A cysteine sits on a strand of this binding site, with a glutamate beside it, an acidic loop on one side and a helix of greasy and basic side chains on the other. The target is the GIY-YIG domain of UvrABC system protein C from Synechococcus sp., and the binder is an antibody Fv. Every structure and outcome here is computed, not measured.

Target: AEPGCYLMRDGDDRILYVGKSKTLRSRVRSYFRSRHDLSPRIRLMTRQVCEIEFIVTDSEAEALALESNLIKNHQPHFNV

Starting design: VH: EVTLKESGPALVKPTQTLTLTCTFSGFSLSARGMRAGWIRQPPGKALEWLANIKWNDVKFYNPSLKNRLTISKDTSKNQVVLTMTNMDPVDTATYYCARAEPRYFAVWGQGTMVTVSS VL: DIQMTQSPSSLSASVGDRVTITCLASEDIFLLVAWYQQKPGKAPKLLIYAARTLQSGVPSRFSGSGSGTDYTLTISSLQPEDFATYYCQQTLKYPLTFGGGTKVEIK

Binder residues carry H: or L: for the heavy or light chain, and target residues have no prefix. Numbering runs sequentially along each chain, not by an antibody scheme.

In the starting model, the heavy chain supplies positive charge: H:Arg35, H:Lys54 and H:Arg103 form salt bridges with Asp13, Glu51 or both. The light chain lays hydrophobic CDR-L1 side chains against Val28, Phe32 and Ile52.

Step 1 combines H:R32K, H:G33R, H:R103L and L:L92F. H:Arg32 hydrogen-bonds to the Asp12 backbone and rests against Arg14, and H:Arg103 pairs with Glu51. H:Gly33 and L:Leu92 only graze the target. Are these substitutions expected to increase affinity?

Result: No, a decrease is expected. The variant cannot be placed reliably. Losing a salt bridge to Glu51 may contribute, but none of the changes is isolated.

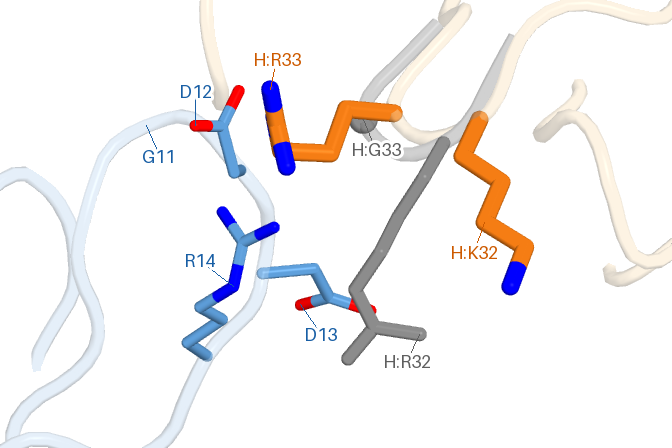
H:G33R and H:R32K laid onto the earlier pose, with old side chains gray, new ones orange, and the target's Gly11, Asp12, Asp13 and Arg14 blue. Dashes in these pictures mark polar contacts in a single prediction; a bond that most other predictions lack is treated as absent in the text.

Step 2 tries H:R35Y in CDR-H1, where the arginine bridges both Asp13 and Glu51. Weaker or stronger with tyrosine?

Result: Weaker, by prediction, so the starting design stays. No dependable pose emerges, probably because a neutral ring cannot replace a positive charge shared between two carboxylates.

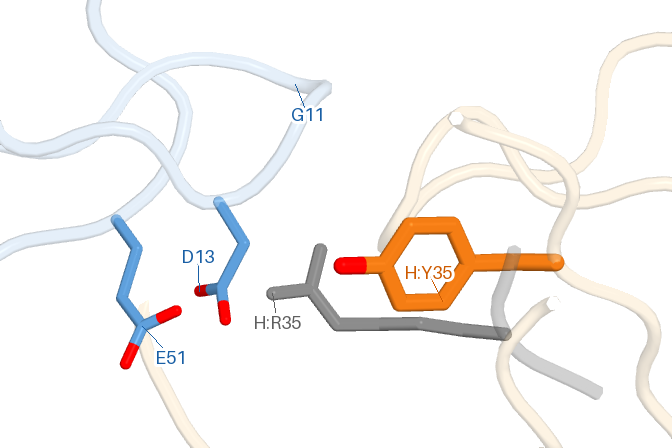
H:R35Y beside Gly11, Asp13 and Glu51.

Step 3 pairs H:G33R with H:E101K. H:Gly33 brushes Gly11 and Asp12, while H:Glu101 in CDR-H3 has no lasting contact. Does the pair leave binding unchanged?

Result: No, predicted binding goes up, and this becomes the running best. H:Arg33 lies along Asp12, Asp13 and Arg14, and H:Lys101 forms a salt bridge with Asp12. Extra positive charge plausibly suits this acidic loop, even though H:Arg33 sits near the like-charged Arg14 and H:Lys54 loses its bridge to Asp13.

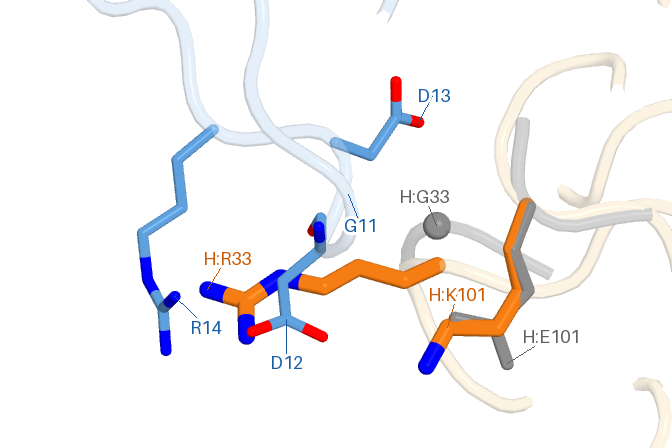
H:G33R and H:E101K near Gly11, Asp12, Asp13 and Arg14, with the old binder laid onto the new pose.

Step 4 makes H:K101E, removing the lysine paired with Asp12 while keeping H:Arg33. True or false: this would boost affinity.

Result: False; computed affinity goes down, and the lysine stays. The pose becomes uncertain. This reversal isolates the contribution of H:101, where glutamate likely replaces attraction to Asp12 with repulsion.

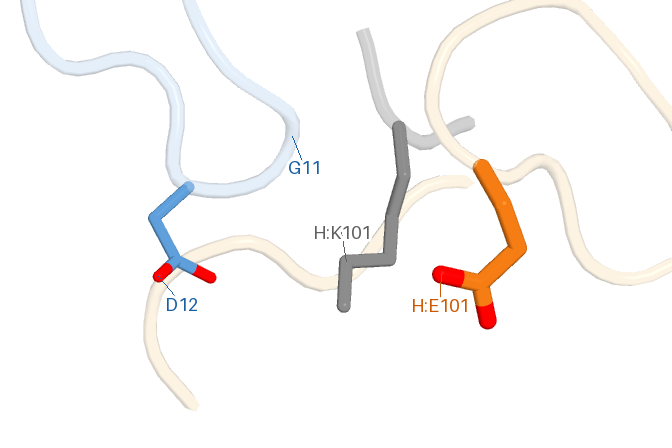
H:K101E next to Gly11 and Asp12.

Step 5 tries H:R35W. The arginine still bridges Asp13 and Glu51, and now also lies near the positive Arg9. Is this variant a stronger or weaker binder than the running best?

Result: Weaker in the model, with no trustworthy pose. As with tyrosine, an aromatic ring seems a poor exchange for the salt bridges, whatever repulsion from Arg9 it relieves.

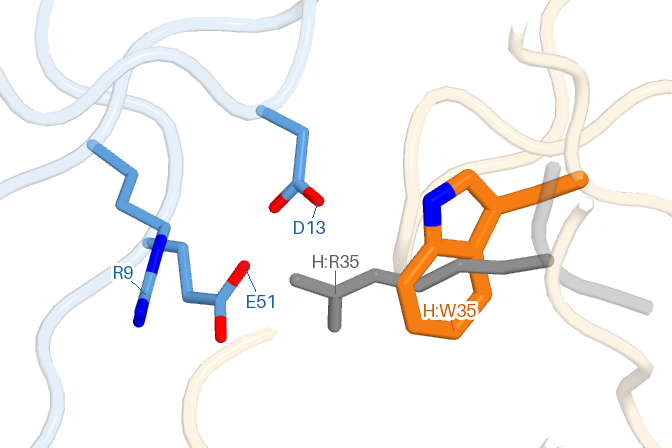
H:R35W among Arg9, Asp13 and Glu51.

Step 6 makes L:F30M in CDR-L1. The phenylalanine presses against Val28, Arg29 and Phe32 on the helix and Ile52 on the strand. Is methionine expected to increase affinity?

Result: Yes, an increase is expected, and L:Met30 is carried forward. It keeps the helix contacts but lets go of Ile52, and L:Leu32 slips off Glu51. The contacts alone do not explain the gain; a flexible side chain may simply fit better than a rigid ring.

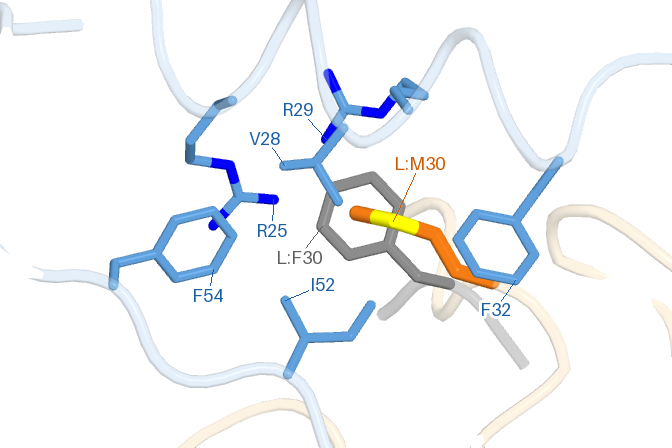
L:F30M against Val28, Arg29, Phe32 and Ile52.

Step 7 combines H:P102R with L:M30F. H:Pro102 in CDR-H3 rests on Cys50 and Glu51, and L:Met30 on the helix. Weaker or stronger with both substitutions?

Result: Far weaker, by prediction, and neither is kept. The model finds no convincing pose. Phenylalanine undoes the previous gain, and arginine may be too bulky against the strand, though its share cannot be separated.

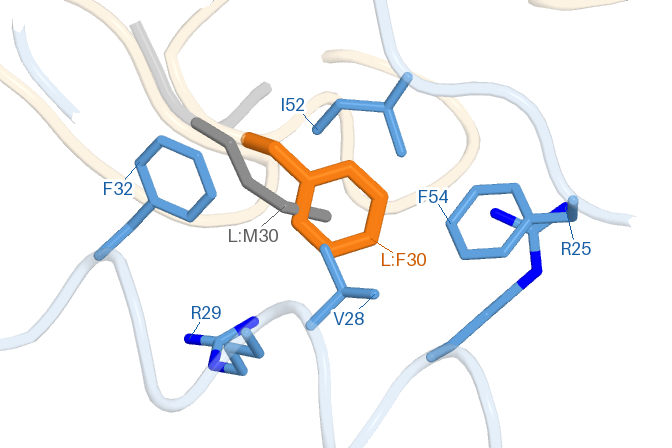
L:M30F with Val28, Arg29, Phe32 and Ile52.

Step 8 tries H:R103N in CDR-H3, where the arginine leans on Glu51 and forms a salt bridge with it. Does this leave binding unchanged?

Result: No, modelled binding goes up, giving a new running best. H:Asn103 hydrogen-bonds to Glu51, while L:Met30 reaches Ile52 and L:Leu32 regains Glu51. The shorter side chain may let the light chain settle closer while still giving the carboxylate a polar partner.

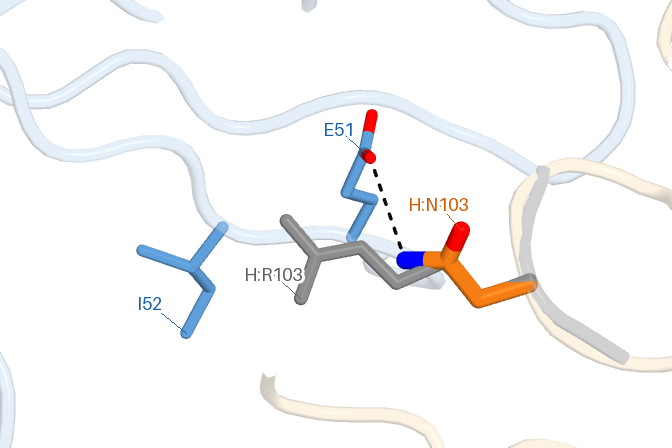
H:R103N beside Glu51 and Ile52.

Step 9 makes L:L32K. This CDR-L1 leucine lies across Cys50, Glu51 and Ile52. True or false: lysine would boost affinity.

Result: False; predicted affinity falls sharply. The pose shifts, with L:Lys32 bridging to Glu53, touching Ile55 and approaching Arg9. Meanwhile H:Lys101 loses Asp12, H:Asn103 loses Glu51 and H:Tyr104 loses Cys50. The new charge apparently finds a partner at the expense of the wider interface.

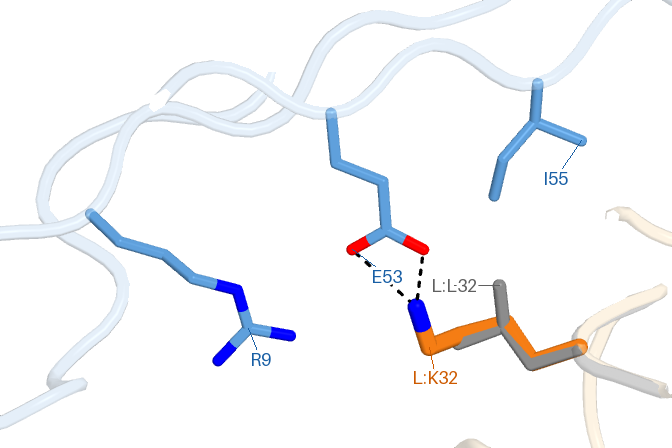
L:L32K near Arg9, Glu53 and Ile55, with the old binder laid onto the new pose.

Step 10 combines H:K101S, L:M30W, L:Y49V and L:L92I. H:Lys101 touches Gly11 and pairs with Asp12, and L:Met30 spans the helix and Ile52. The framework residue L:Tyr49 meets Cys50, while L:Leu92 skims Ile52. Is this variant stronger or weaker than the running best?

Result: Much weaker, as computed, with no reliable placement. Losing the lysine and putting a ring at L:30 both echo earlier setbacks, but no single substitution can take the blame.

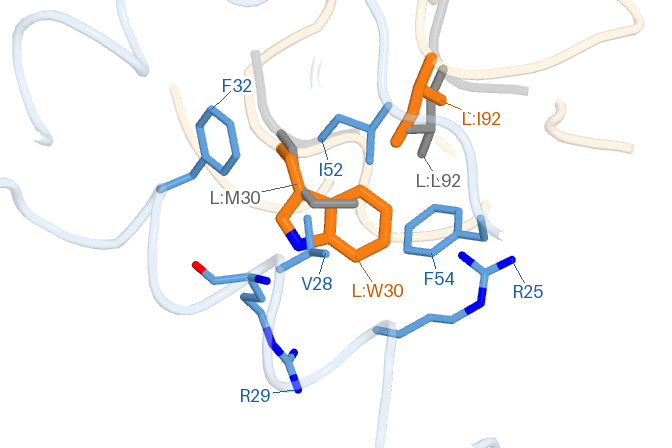
L:M30W and L:L92I around Val28, Arg29, Phe32 and Ile52.

Step 11 tries L:L32I, swapping the leucine on Cys50, Glu51 and Ile52 for its isomer. Is this expected to increase affinity?

Result: No, a large decrease is expected, so leucine stays. Isoleucine touches the same residues, and H:Pro102 even gains Gly11, so the contacts leave the drop unexplained. Branching nearer the backbone might strain the fit.

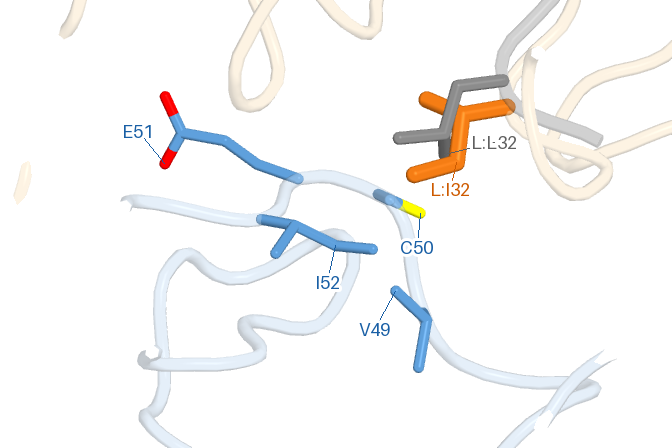
L:L32I against Val49, Cys50, Glu51 and Ile52.

Step 12 brings together H:P102A, H:N103R, H:Y104F and L:T53N. H:Pro102 contacts Asp13, Cys50 and Glu51, H:Asn103 hydrogen-bonds to Glu51, and H:Tyr104 sits on Cys50. L:Thr53 in CDR-L2 just reaches Arg47. Weaker or stronger?

Result: Stronger, by prediction, and all four are carried forward. H:Ala102 keeps Cys50 and Glu51, H:Arg103 restores the salt bridge to Glu51, and H:Phe104 stays on Cys50. L:Asn53 remains peripheral, and L:Leu32 loses Glu51. Arginine fared worse than asparagine in step 8, so its smaller neighbours may now accommodate it better, or the other changes may outweigh its cost.

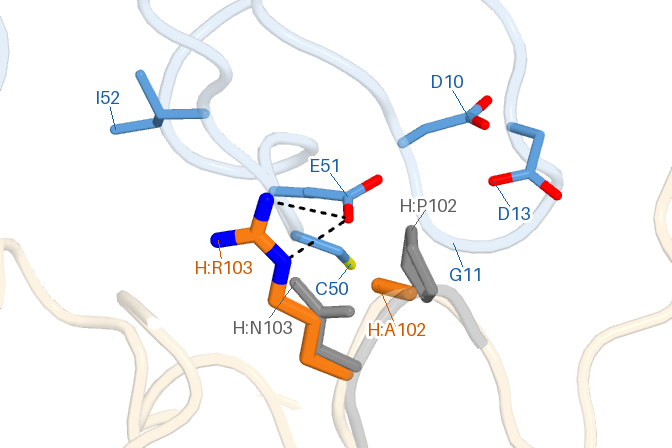
H:P102A and H:N103R near Asp13, Cys50, Glu51 and Ile52.

Step 13 makes H:A31T at a CDR-H1 position with no persistent target contact. Does it leave binding unchanged?

Result: Yes, predicted binding is about the same, and alanine stays. Threonine also stays clear of the target, which probably explains why. A new contact between H:Trp55 and Asp13 brings no evident benefit.

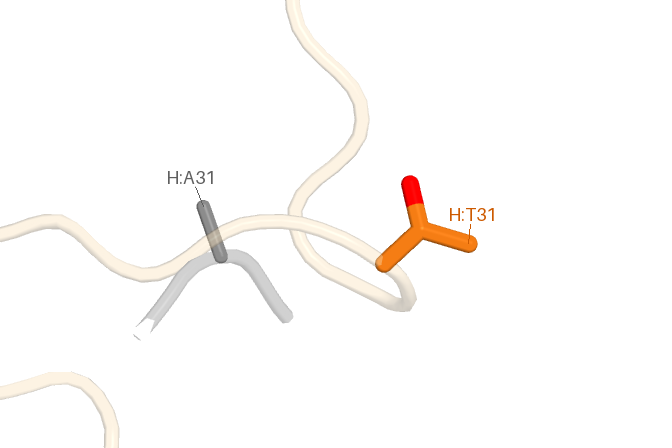
H:A31T with the old binder laid onto the new pose and no target residue close enough to draw.

Step 14 tries L:N53Q, lengthening a side chain that only brushes Arg47. True or false: this would boost affinity.

Result: False; computed affinity stays roughly level, and asparagine remains. Glutamine makes the same glancing contact, suggesting that either amide will do at this edge.

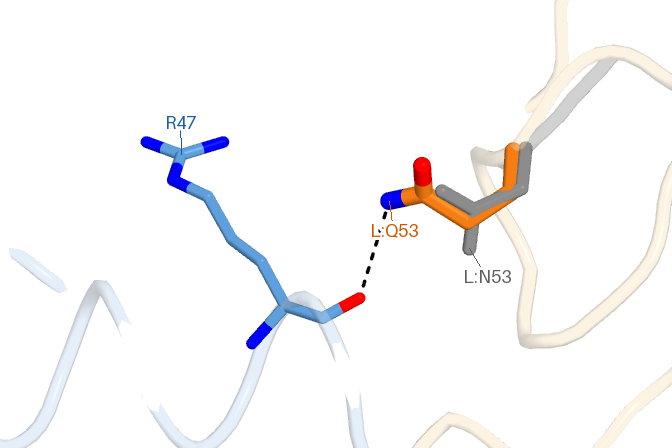
L:N53Q beside Arg47.

Step 15 combines H:R33W, L:D28N, L:R52Y and L:T91D. H:Arg33 lies on Asp12 and Asp13 near Arg14, and L:Asp28 rests against Arg29. L:Arg52 and L:Thr91 graze Arg47 and Cys50, respectively. Is this variant stronger or weaker than the running best?

Result: Far weaker in the model. H:Trp33 retains only Asp13, L:Asn28 keeps Arg29, L:Tyr52 loses touch, and L:Asp91 still skims Cys50. Poorer charge matching is a plausible cause, since the acidic loop and Arg29 each lose an oppositely charged neighbour, but the effects are entangled.

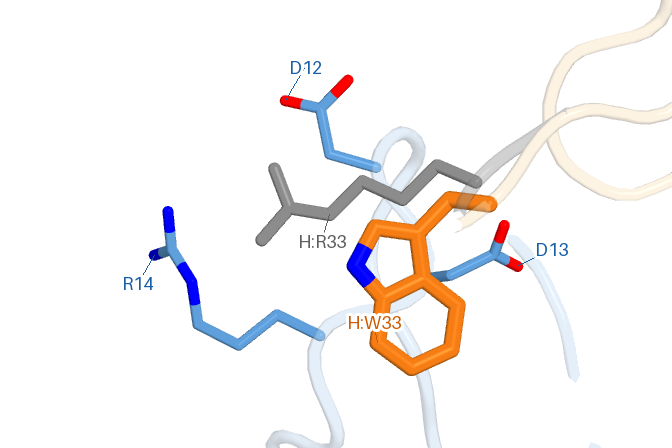
H:R33W alongside Asp12, Asp13 and Arg14.

Step 16 applies H:R33G, H:K101E, H:A102P and L:M30Y. H:Arg33 and H:Lys101 hold the acidic loop, H:Ala102 meets Cys50 and Glu51, and L:Met30 covers the helix and Ile52. Is this set expected to increase affinity?

Result: No, a large decrease is expected, and no credible pose is found. The set strips positive charge from beside Asp12 and returns a ring to L:30. That fits steps 4 and 6, though the individual costs are unknown.

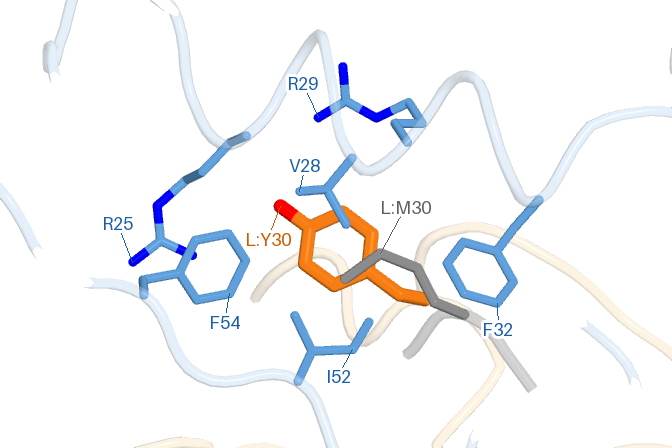
L:M30Y facing Val28, Arg29, Phe32 and Ile52.

The overall best is the design from step 12, predicted to bind far better than the start and modelled with a confident interface. It carries H:G33R, H:E101K, H:P102A, H:Y104F, L:F30M and L:T53N, with H:103 back at its original arginine.

Final design: VH: EVTLKESGPALVKPTQTLTLTCTFSGFSLSARRMRAGWIRQPPGKALEWLANIKWNDVKFYNPSLKNRLTISKDTSKNQVVLTMTNMDPVDTATYYCARAKARFFAVWGQGTMVTVSS VL: DIQMTQSPSSLSASVGDRVTITCLASEDIMLLVAWYQQKPGKAPKLLIYAARNLQSGVPSRFSGSGSGTDYTLTISSLQPEDFATYYCQQTLKYPLTFGGGTKVEIK

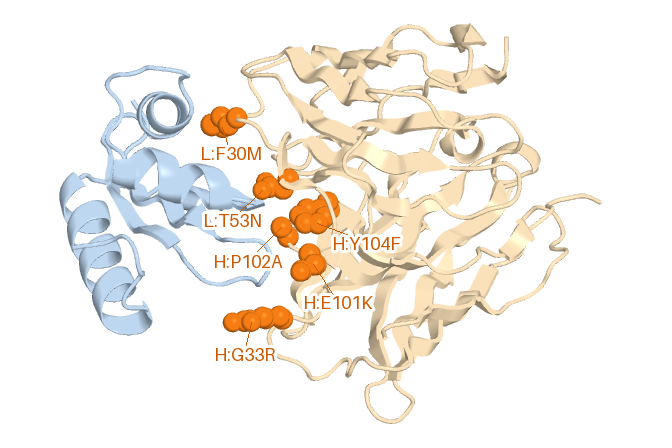
The whole final complex, with the target pale blue, the binder pale orange and side chains that differ from the start as orange spheres.

So what does this target want from a binder? At Asp12, Asp13 and Glu51, the predictions favor positive charge. H:Arg35 bridges Asp13 and Glu51, and H:Lys101 pairs with Asp12; single substitutions support both. H:Arg33 covers the same loop, though it is never changed alone. At H:103, a polar partner for Glu51 appears in every running best, and the choice between asparagine and arginine may depend on the neighbours.

Along the strand and helix, they favor closely fitted nonpolar side chains: methionine at L:30 against Val28, Arg29, Phe32 and Ile52, and leucine at L:32 against Cys50 and Ile52. The small H:Ala102 and the aromatic H:Phe104 and L:Tyr49 complete the packing around Cys50, although their separate contributions are untested.

The predictions argue against aromatic rings at H:35 or L:30, an acid at H:101, and lysine or even isoleucine at L:32. Conservative changes at the rim, at H:31 and L:53, offer little either way.